Q: What is the target, and where does the binder sit?

A: It is a response regulator transcription factor from the Terrabacteria group, possibly just one domain of it. The binder, a nanobody, sits against a patch of helices bordered by strands and loops. All structures and outcomes here are model predictions, so experiments might show something different.

Q: Here are the chains, each numbered sequentially, with no antibody scheme.

Target: MGADEYLTKPCRKDRLLARVSNILKRYEGRTNLIEGPDFLLDQQTYTLYIHNTSVVLPKNQGKLLVALLSGGDALVTTEQLCIALWGTTEYIDENALQVNLTRLKKTMSGLEMKQRIVAVRGMGYRLETGVAP

Starting nanobody: QVQLVESGGGLVQPGGSLRLSCVASGFSIRNYWMNWFRQAPGKEREFVAGVLIALDVTYYADSVKGRFTVSRDDAKNTVYLQMNSLKPEDTGVYYCKRGGREYEPALWGQGTQVTVSS

Predicted starting complex, target first:
């Protein structure tokens, strides 16, 4: 039975985090939480729960991360990302998207997230899961 | 279980309208990119329109912009595609797609046939 027993080492970190994430998902975040490989994201507040800590993402970083996560393994086009940030593709400088992506990449790297943003030349971006954080 | 079911396709004359429905079961549409694709005979499946409900944004292929509208009913967990001013070029099987996540692959419905013909 021992459903909520704390597991000690040599427990695999990813499996412990996944187990905790599933419990939280069932009880708290059945409407707002998106689960990633090593984190939970609250898509209303842009609160990211990772490595036993939490951080509130700046609004544009939150929007980008929600858009990328919602695409899963699939390509999220440059147009979709612009729509996620600004609601339109008209009058948007592609440099503005690049600035926002660079900021999100720095945040993801600083938090040691397992996922990384990978560009697909001329098309868009997708999330890729690394082997280790 | 987890599925998408499209409906509302049919035979319609050029200039006519149809409203497609995509009913989702086993997950909340609010958490995903929900997209419409179509496939004409002998052609590749192409993007038509989509919505990311969490951010309240919609997005359209150039070929349908101004003619098609995506909407949703969160209480029914359903996405709609309103198709107006239909042309013979719009003929095809229309699919609803849920974007995938690492633990949840992309999900496709079975499709609904739309035929625009005199």
């Amino acid at each position: 039975m021992g459903a909520d027993e704390y597991l000690t080492k040599p427990c695999r970190k990813d499996r412990l985090l996944a187990r905790v994430s599933n419990i939280l998902k069932r009880y708290e975040g059945r409407t707002n939480l998106i689960e990633g490989p090593d984190f939970l994201l609250d898509q209303q507040t842009y609160t990211l729960y990772i490595h036993n800590t939490s951080v509130v993402l700046p609004k544009n970083q939150g929007k980008l991360l929600v858009a990328l996560l919602s695409g899963g393994d699939a390509l999220v086009t440059t147009e979709q990302l612009c729509i996620a940030l600004w609601g339109t593709t008209e009058y948007i400088d592609e440099n503005a998207l690049q600035v926002n992506l660079t900021r999100l990449k720095k945040t993801m790297s600083g938090l040691e997230m397992k996922q990384r943003i990978v560009a697909v030349r001329g098309m868009g971006y997708r999330l890729e899961t690394g082997v280790a954080p | 279980q987890v599925q998408l079911v499209e409906s509302g396709g049919g035979l319609v004359q050029p200039g006519g309208s149809l409203r497609l429905s995509c009913v989702a079961s086993g997950f909340s549409i609010r958490n995903y990119w929900m997209n419409w694709f179509r496939q004409a005979p002998g052609k590749e499946r192409e993007f038509v329109a989509g919505v990311l409900i969490a951010l309240d944004v919609t997005y359209y292929a150039d070929s349908v912009k101004g003619r098609f509208t995506v909407s949703r009913d969160d209480a029914k967990n359903t996405v709609y595609l309103q198709m107006n001013s239909l042309k013979p070029e719009d003929t095809g099987v229309y699919y609803c797609k849920r974007g995938g996540r690492e633990y949840e692959p992309a999900l496709w419905g079975q499709g609904t046939q739309v035929t625009v013909s005199s």

What touches what?

A: In CDR1, binder W33 lies against target A67, S70 and Q80, and N31 hydrogen-bonds to target Q43. CDR2 covers helical target residues including V66, I83 and A84, while CDR3 reaches target I34, P37, G72 and T129.

Q: What does W33T do to binding?

A: It is predicted to impair it. The tryptophan covers target A67, S70 and Q80 and hydrogen-bonds to the A67 backbone. Threonine is probably too short to do either, though the variant has no reliable pose. W33 stays.

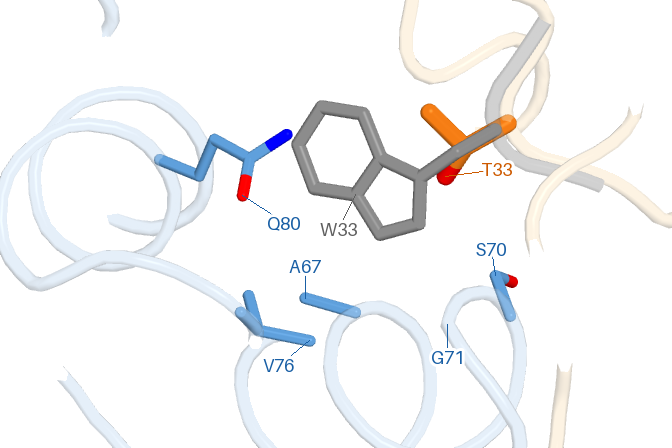
W33T overlaid on the earlier pose, with the old side chain gray, the new one orange, and target residues including A67, S70 and Q80 blue. Dashes in these pictures mark polar contacts in a single prediction; a bond that most other predictions lack is treated as absent in the text.

Q: Judge T58K: does binding drop?

A: Yes, predicted binding drops, and the swap is discarded. The threonine only grazes target I83 and the lysine variant cannot be placed with confidence, so contacts don't explain the loss.

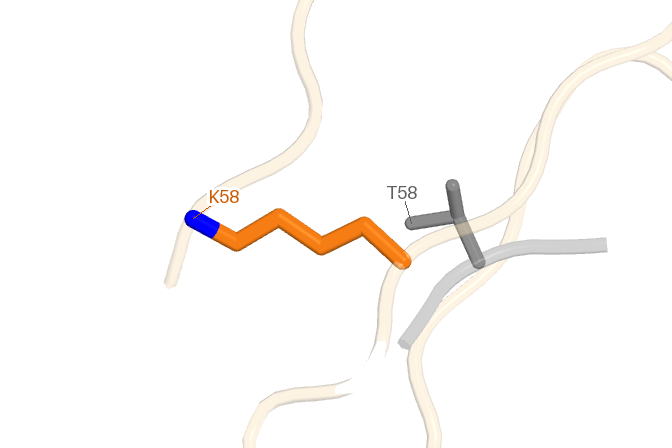
T58K, with no target residue near enough to draw.

Q: Following R101G+Y103F, how does the binder compare with the working design?

A: It is predicted to bind worse, so neither swap stays. Binder R101 rests on target I34, and Y103 on target P37. Losing the arginine side chain or the tyrosine hydroxyl could matter, but the new pose is uncertain and the effects can't be separated.

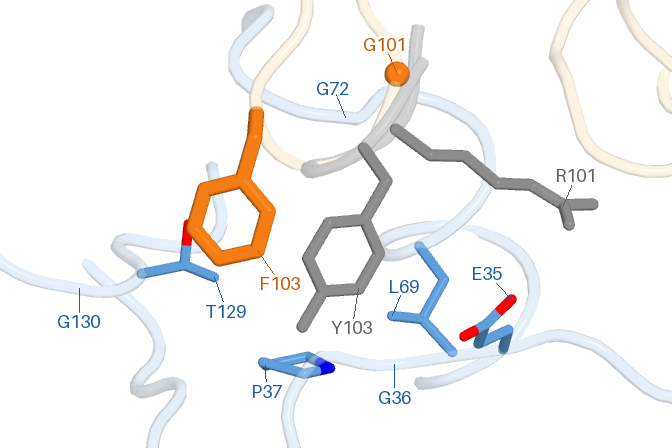
R101G+Y103F, with target residues including E35, P37, G72 and T129.

Q: Does V57I+Y103G hold the target more tightly?

A: Seemingly not; its modelled grip loosens, and the pair is dropped. Isoleucine adds bulk where valine meets target I83, and glycine removes the ring that lies on target P37. Either could hurt, and no dependable pose emerges.

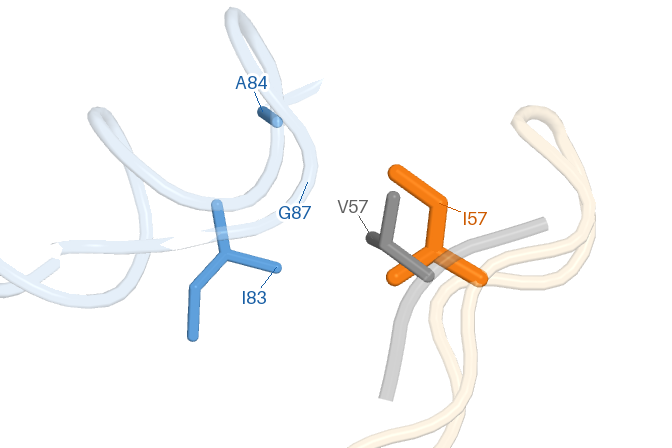
V57I, with target I83, A84 and G87.

Q: Is Y32N better, worse or a tie?

A: Better, by prediction, and it enters the working design. Both residues merely brush target S70. Elsewhere, binder W33 gains contact with target V76 while binder R101 leaves target I34, so the benefit may be indirect, through how CDR1 settles.

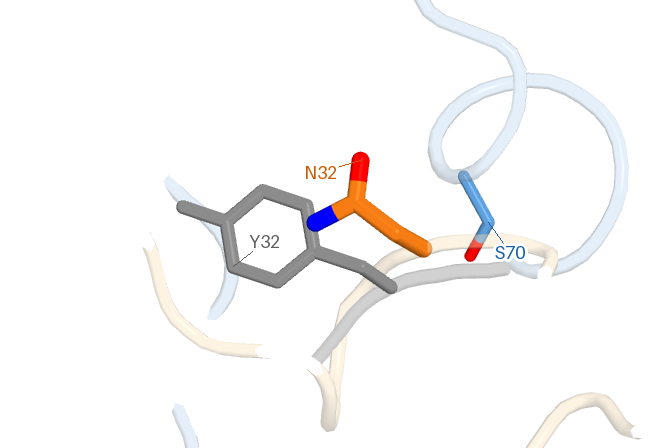
Y32N, with target S70.

Q: What does V57Y do?

A: It greatly impairs predicted binding, so valine stays. Valine fits against target I83, where a large aromatic ring may lack room, though there is no trustworthy pose to confirm that.

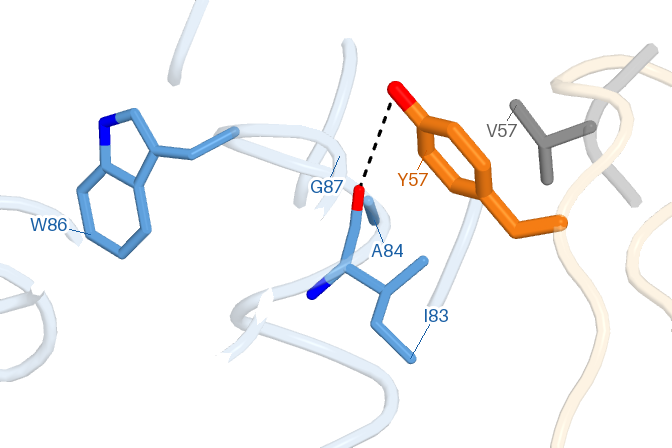
V57Y, with target I83, A84, W86 and G87.

Q: Does binding drop with V57W+E102N+Y103N?

A: Yes, it is predicted to drop sharply, with no settled pose, and all are discarded. In the working design, V57 meets target I83, E102 now lies against target D73 and bonds to it through its backbone, and Y103 has no stable contact. Another large ring at 57 is a plausible cause, given V57Y, but this step doesn't isolate it.

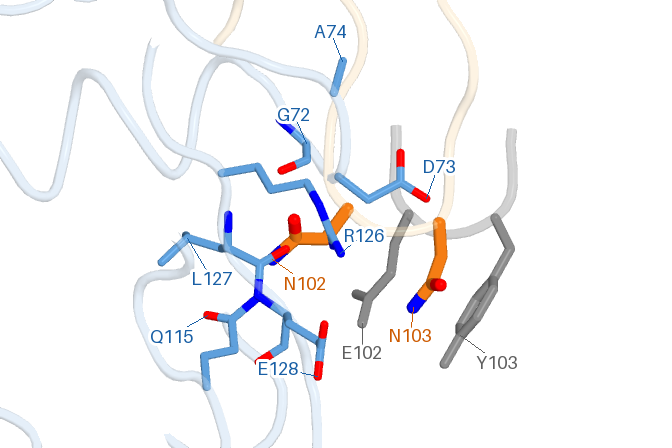
E102N+Y103N overlaid on the earlier pose, with target residues including G72, D73 and A74.

Q: How does G100A compare with the working design?

A: Its computed binding is worse, so glycine stays. Faint contacts with target G71 and A74 give way to equally faint ones with G72 and D73. That explains little; perhaps the loop needs glycine's backbone freedom.

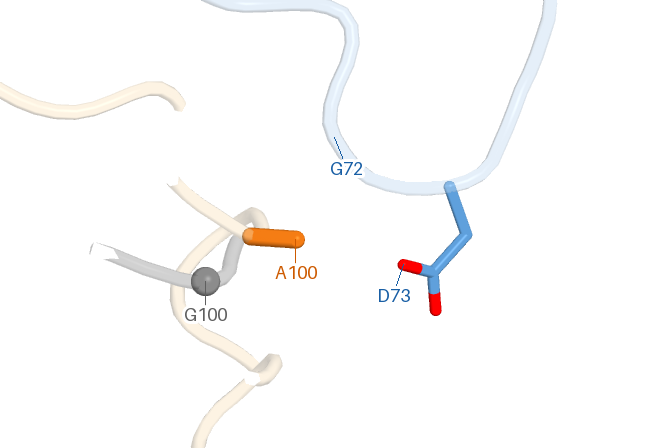
G100A, with the old binder overlaid on the new pose beside target G72 and D73.

Q: Does T58S+P105G hold on more tightly?

A: Seemingly yes, in the model, and both swaps carry forward. Serine just reaches target I83, where threonine by now has no lasting contact, and position 105 has no steady partner before or after. Binder Y59 gains a hydrogen bond to target Q80. Removing proline may relax CDR3, but neither swap can take the credit alone.

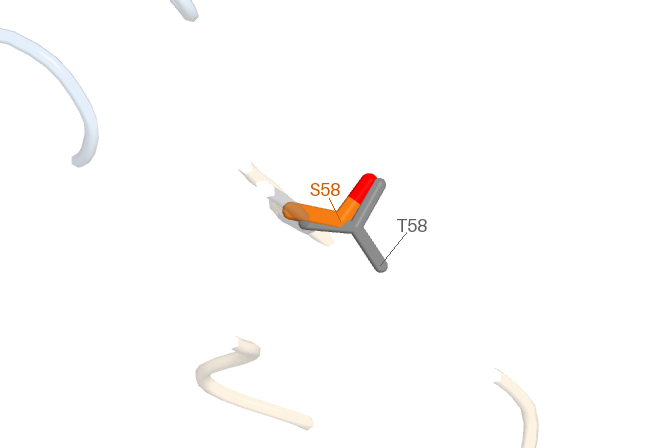
T58S, with no target residue near enough to draw.

Q: Is G99I+R101G+E102M better, worse or a tie?

A: Better, as predicted binding goes, and it becomes the working design. G99 only skims target Q80, whereas isoleucine settles onto target G71, whose lack of a side chain may leave room for it. Binder N31 also gains contact with target I34. In exchange, R101's salt bridge to target E79 and Y59's bond to target Q80 disappear. The new G101 and M102 only brush the target around G72 and D73. The added packing may outweigh the losses, though the swaps aren't separated.

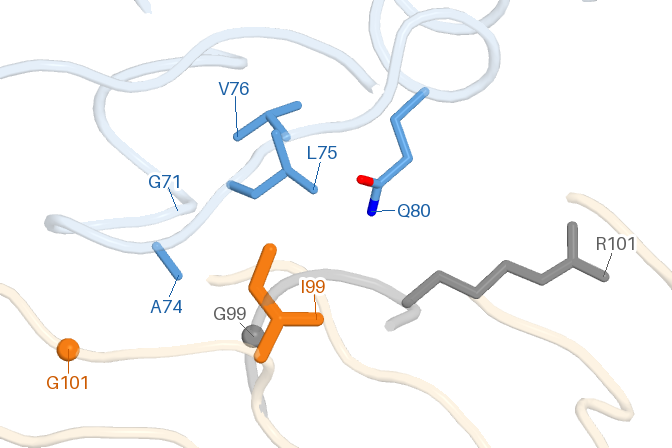
G99I+R101G, with the old binder overlaid on the new pose and target residues including G71, A74 and Q80.

Q: What does E104D do to binding?

A: It enhances predicted binding and is kept. Glutamate hardly reaches target D73, while the backbones of binder D104 and G105 both hydrogen-bond to it. Binder W33 adds a backbone bond with target S70, and L55 gains contact with target A67. The shorter side chain may let the loop seat more closely, apparently outweighing the like charge it puts near D73.

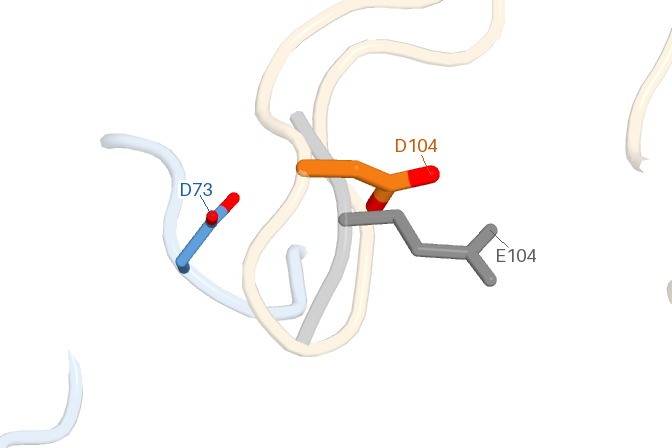
E104D, with target D73.

Q: Judge W33T on this working design: does binding drop?

A: Yes, steeply in the prediction, so W33 stays. The tryptophan now spans target A67, S70, V76 and Q80, with hydrogen bonds to the A67 and S70 backbones. The variant cannot be placed reliably, which suggests the large indole ring is an anchor.

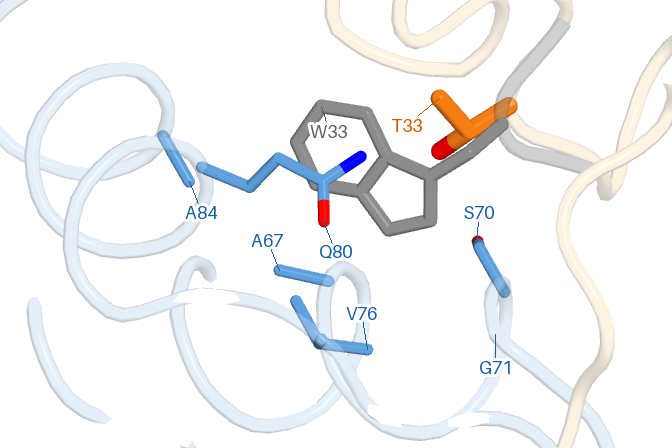
W33T overlaid on the earlier pose, with target residues including A67, S70, V76 and Q80.

Q: Following N31G+I99D, how does the binder compare?

A: It is predicted to bind far worse, and both are rejected. Binder N31 touches target I34 and bonds to Q43 and S70; glycine only grazes S70. Aspartate at 99 trades packing on target G71 and A74 for a hydrogen bond to Q80. Binder W33 and G101 each lose a backbone bond, and L55 leaves target A67. The damage is widespread and could stem from either swap.

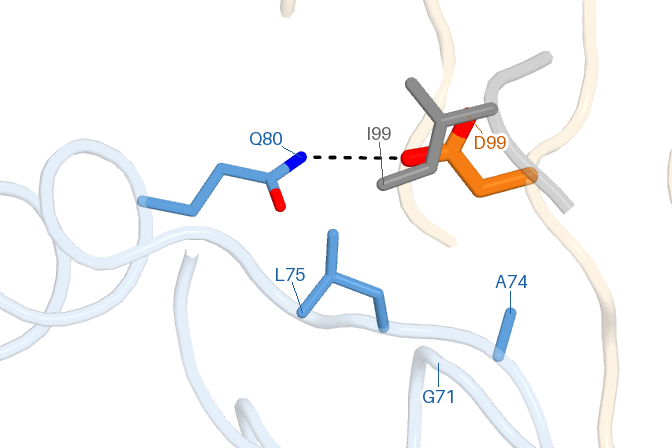
I99D, with target G71, A74, L75 and Q80.

Q: Does Y103F hold on more tightly?

A: Seemingly not; its modelled grip stays similar, and tyrosine is retained. Either ring scarcely touches target D73, so the hydroxyl appears to contribute little.

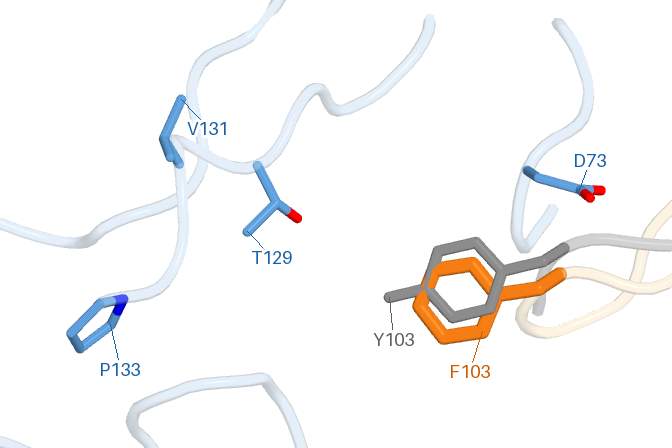
Y103F, with target D73, T129, V131 and P133.

Q: Is D104F better, worse or a tie?

A: Worse, by prediction, so aspartate stays. Phenylalanine removes the like charge near target D73, but loses the backbone bond to it and finds no steady contact. Binder W33 and G101 also each lose a backbone bond, and I99 leaves target G71. Since aspartate also beats glutamate, a short polar residue may best support this loop's shape.

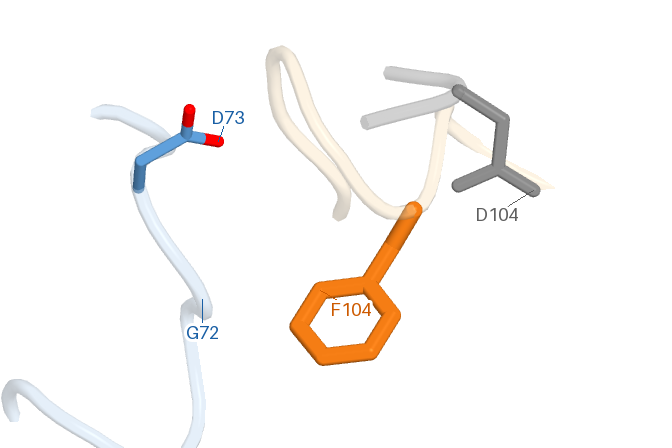
D104F, with target G72 and D73.

Q: What does L55Y+G101A do?

A: It severely impairs predicted binding, leaving no credible pose, and is discarded. Binder L55 nestles among target K63, V66, A67 and A84, where tyrosine may be too large. Binder G101 bonds through its backbone to target D73, an arrangement a methyl group could disturb. Either or both may be responsible.

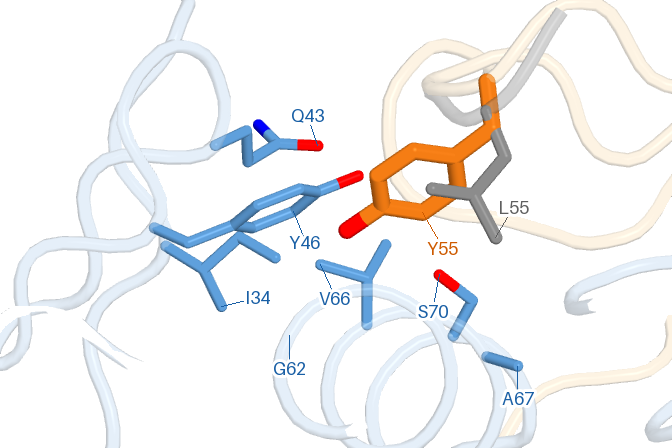
L55Y overlaid on the earlier pose, with target residues including Y46, V66 and A67.

Q: Does binding drop with N32L in the binder?

A: Yes, the computed drop is large, and asparagine stays. It barely reaches target S70, and the variant's pose is uncertain, so direct contacts don't explain this. With asparagine ahead of both tyrosine and leucine, CDR1 may favor a small polar residue here.

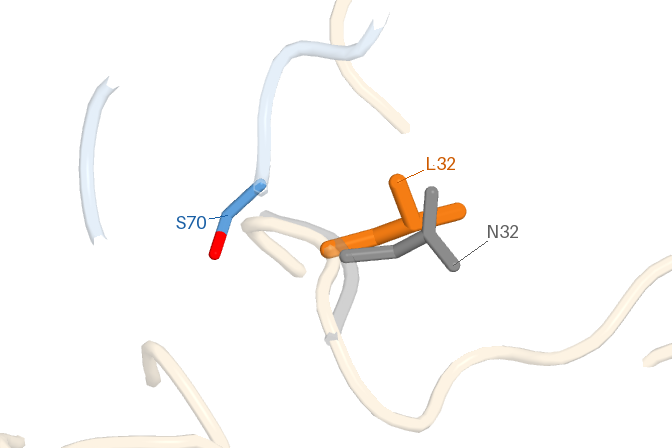
Binder N32L, with target S70.

Q: How does I99E+Y103F+A106P compare with the working design?

A: It is expected to bind worse, and none of it is kept. Glutamate gives up isoleucine's packing on target G71 and A74, only skimming A74 and Q80. Binder F103 and P106 make no stable contact, G101 loses its bonds to target D73, and L55 leaves target A67. Y103F alone is neutral, so suspicion falls on the charge at 99 or the rigid proline.

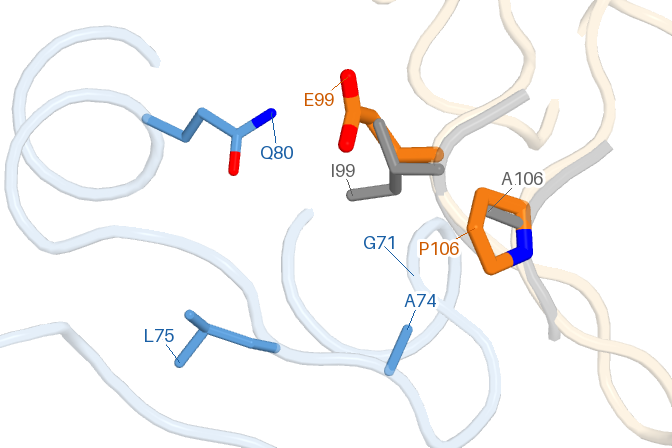
I99E+A106P, with target G71, A74, L75 and Q80.

Q: Which design comes out best overall?

A: The one carrying Y32N+T58S+G99I+R101G+E102M+E104D+P105G. It is predicted to bind far better than the start, with a confidently modelled interface.

Its sequence is: QVQLVESGGGLVQPGGSLRLSCVASGFSIRNNWMNWFRQAPGKEREFVAGVLIALDVSYYADSVKGRFTVSRDDAKNTVYLQMNSLKPEDTGVYYCKRIGGMYDGALWGQGTQVTVSS

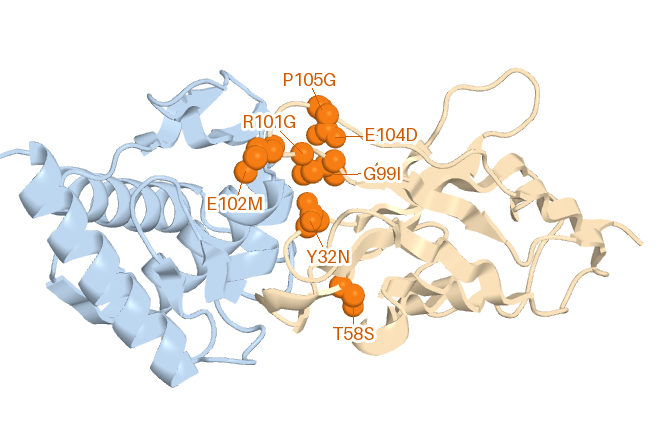
The whole final complex, with the target pale blue, the binder pale orange, and side chains that differ from the start as orange spheres.

Q: So what does this target want from a binder?

A: The predictions favor tryptophan at binder position 33, spread over target A67, S70, V76 and Q80, and a hydrogen-bonding asparagine at 31 beside target Q43. On the helices they favor modest aliphatic side chains: leucine at 55, and valine at 57, which shares target I83 with binder Y59.

At the target's G71 to A74 loop, they favor nonpolar packing from binder I99 and backbone hydrogen bonds to D73 from binder G101, D104 and G105. Binder N32 and G100 seem to help indirectly. The evidence for 31, 55, 99, 101 and 105 is less certain because it comes from combined swaps.

They disfavor threonine at 33, large rings at 57 or 104, leucine at 32, lysine at 58 and alanine at 100, and, more tentatively, tyrosine at 55 and acidic residues at 99.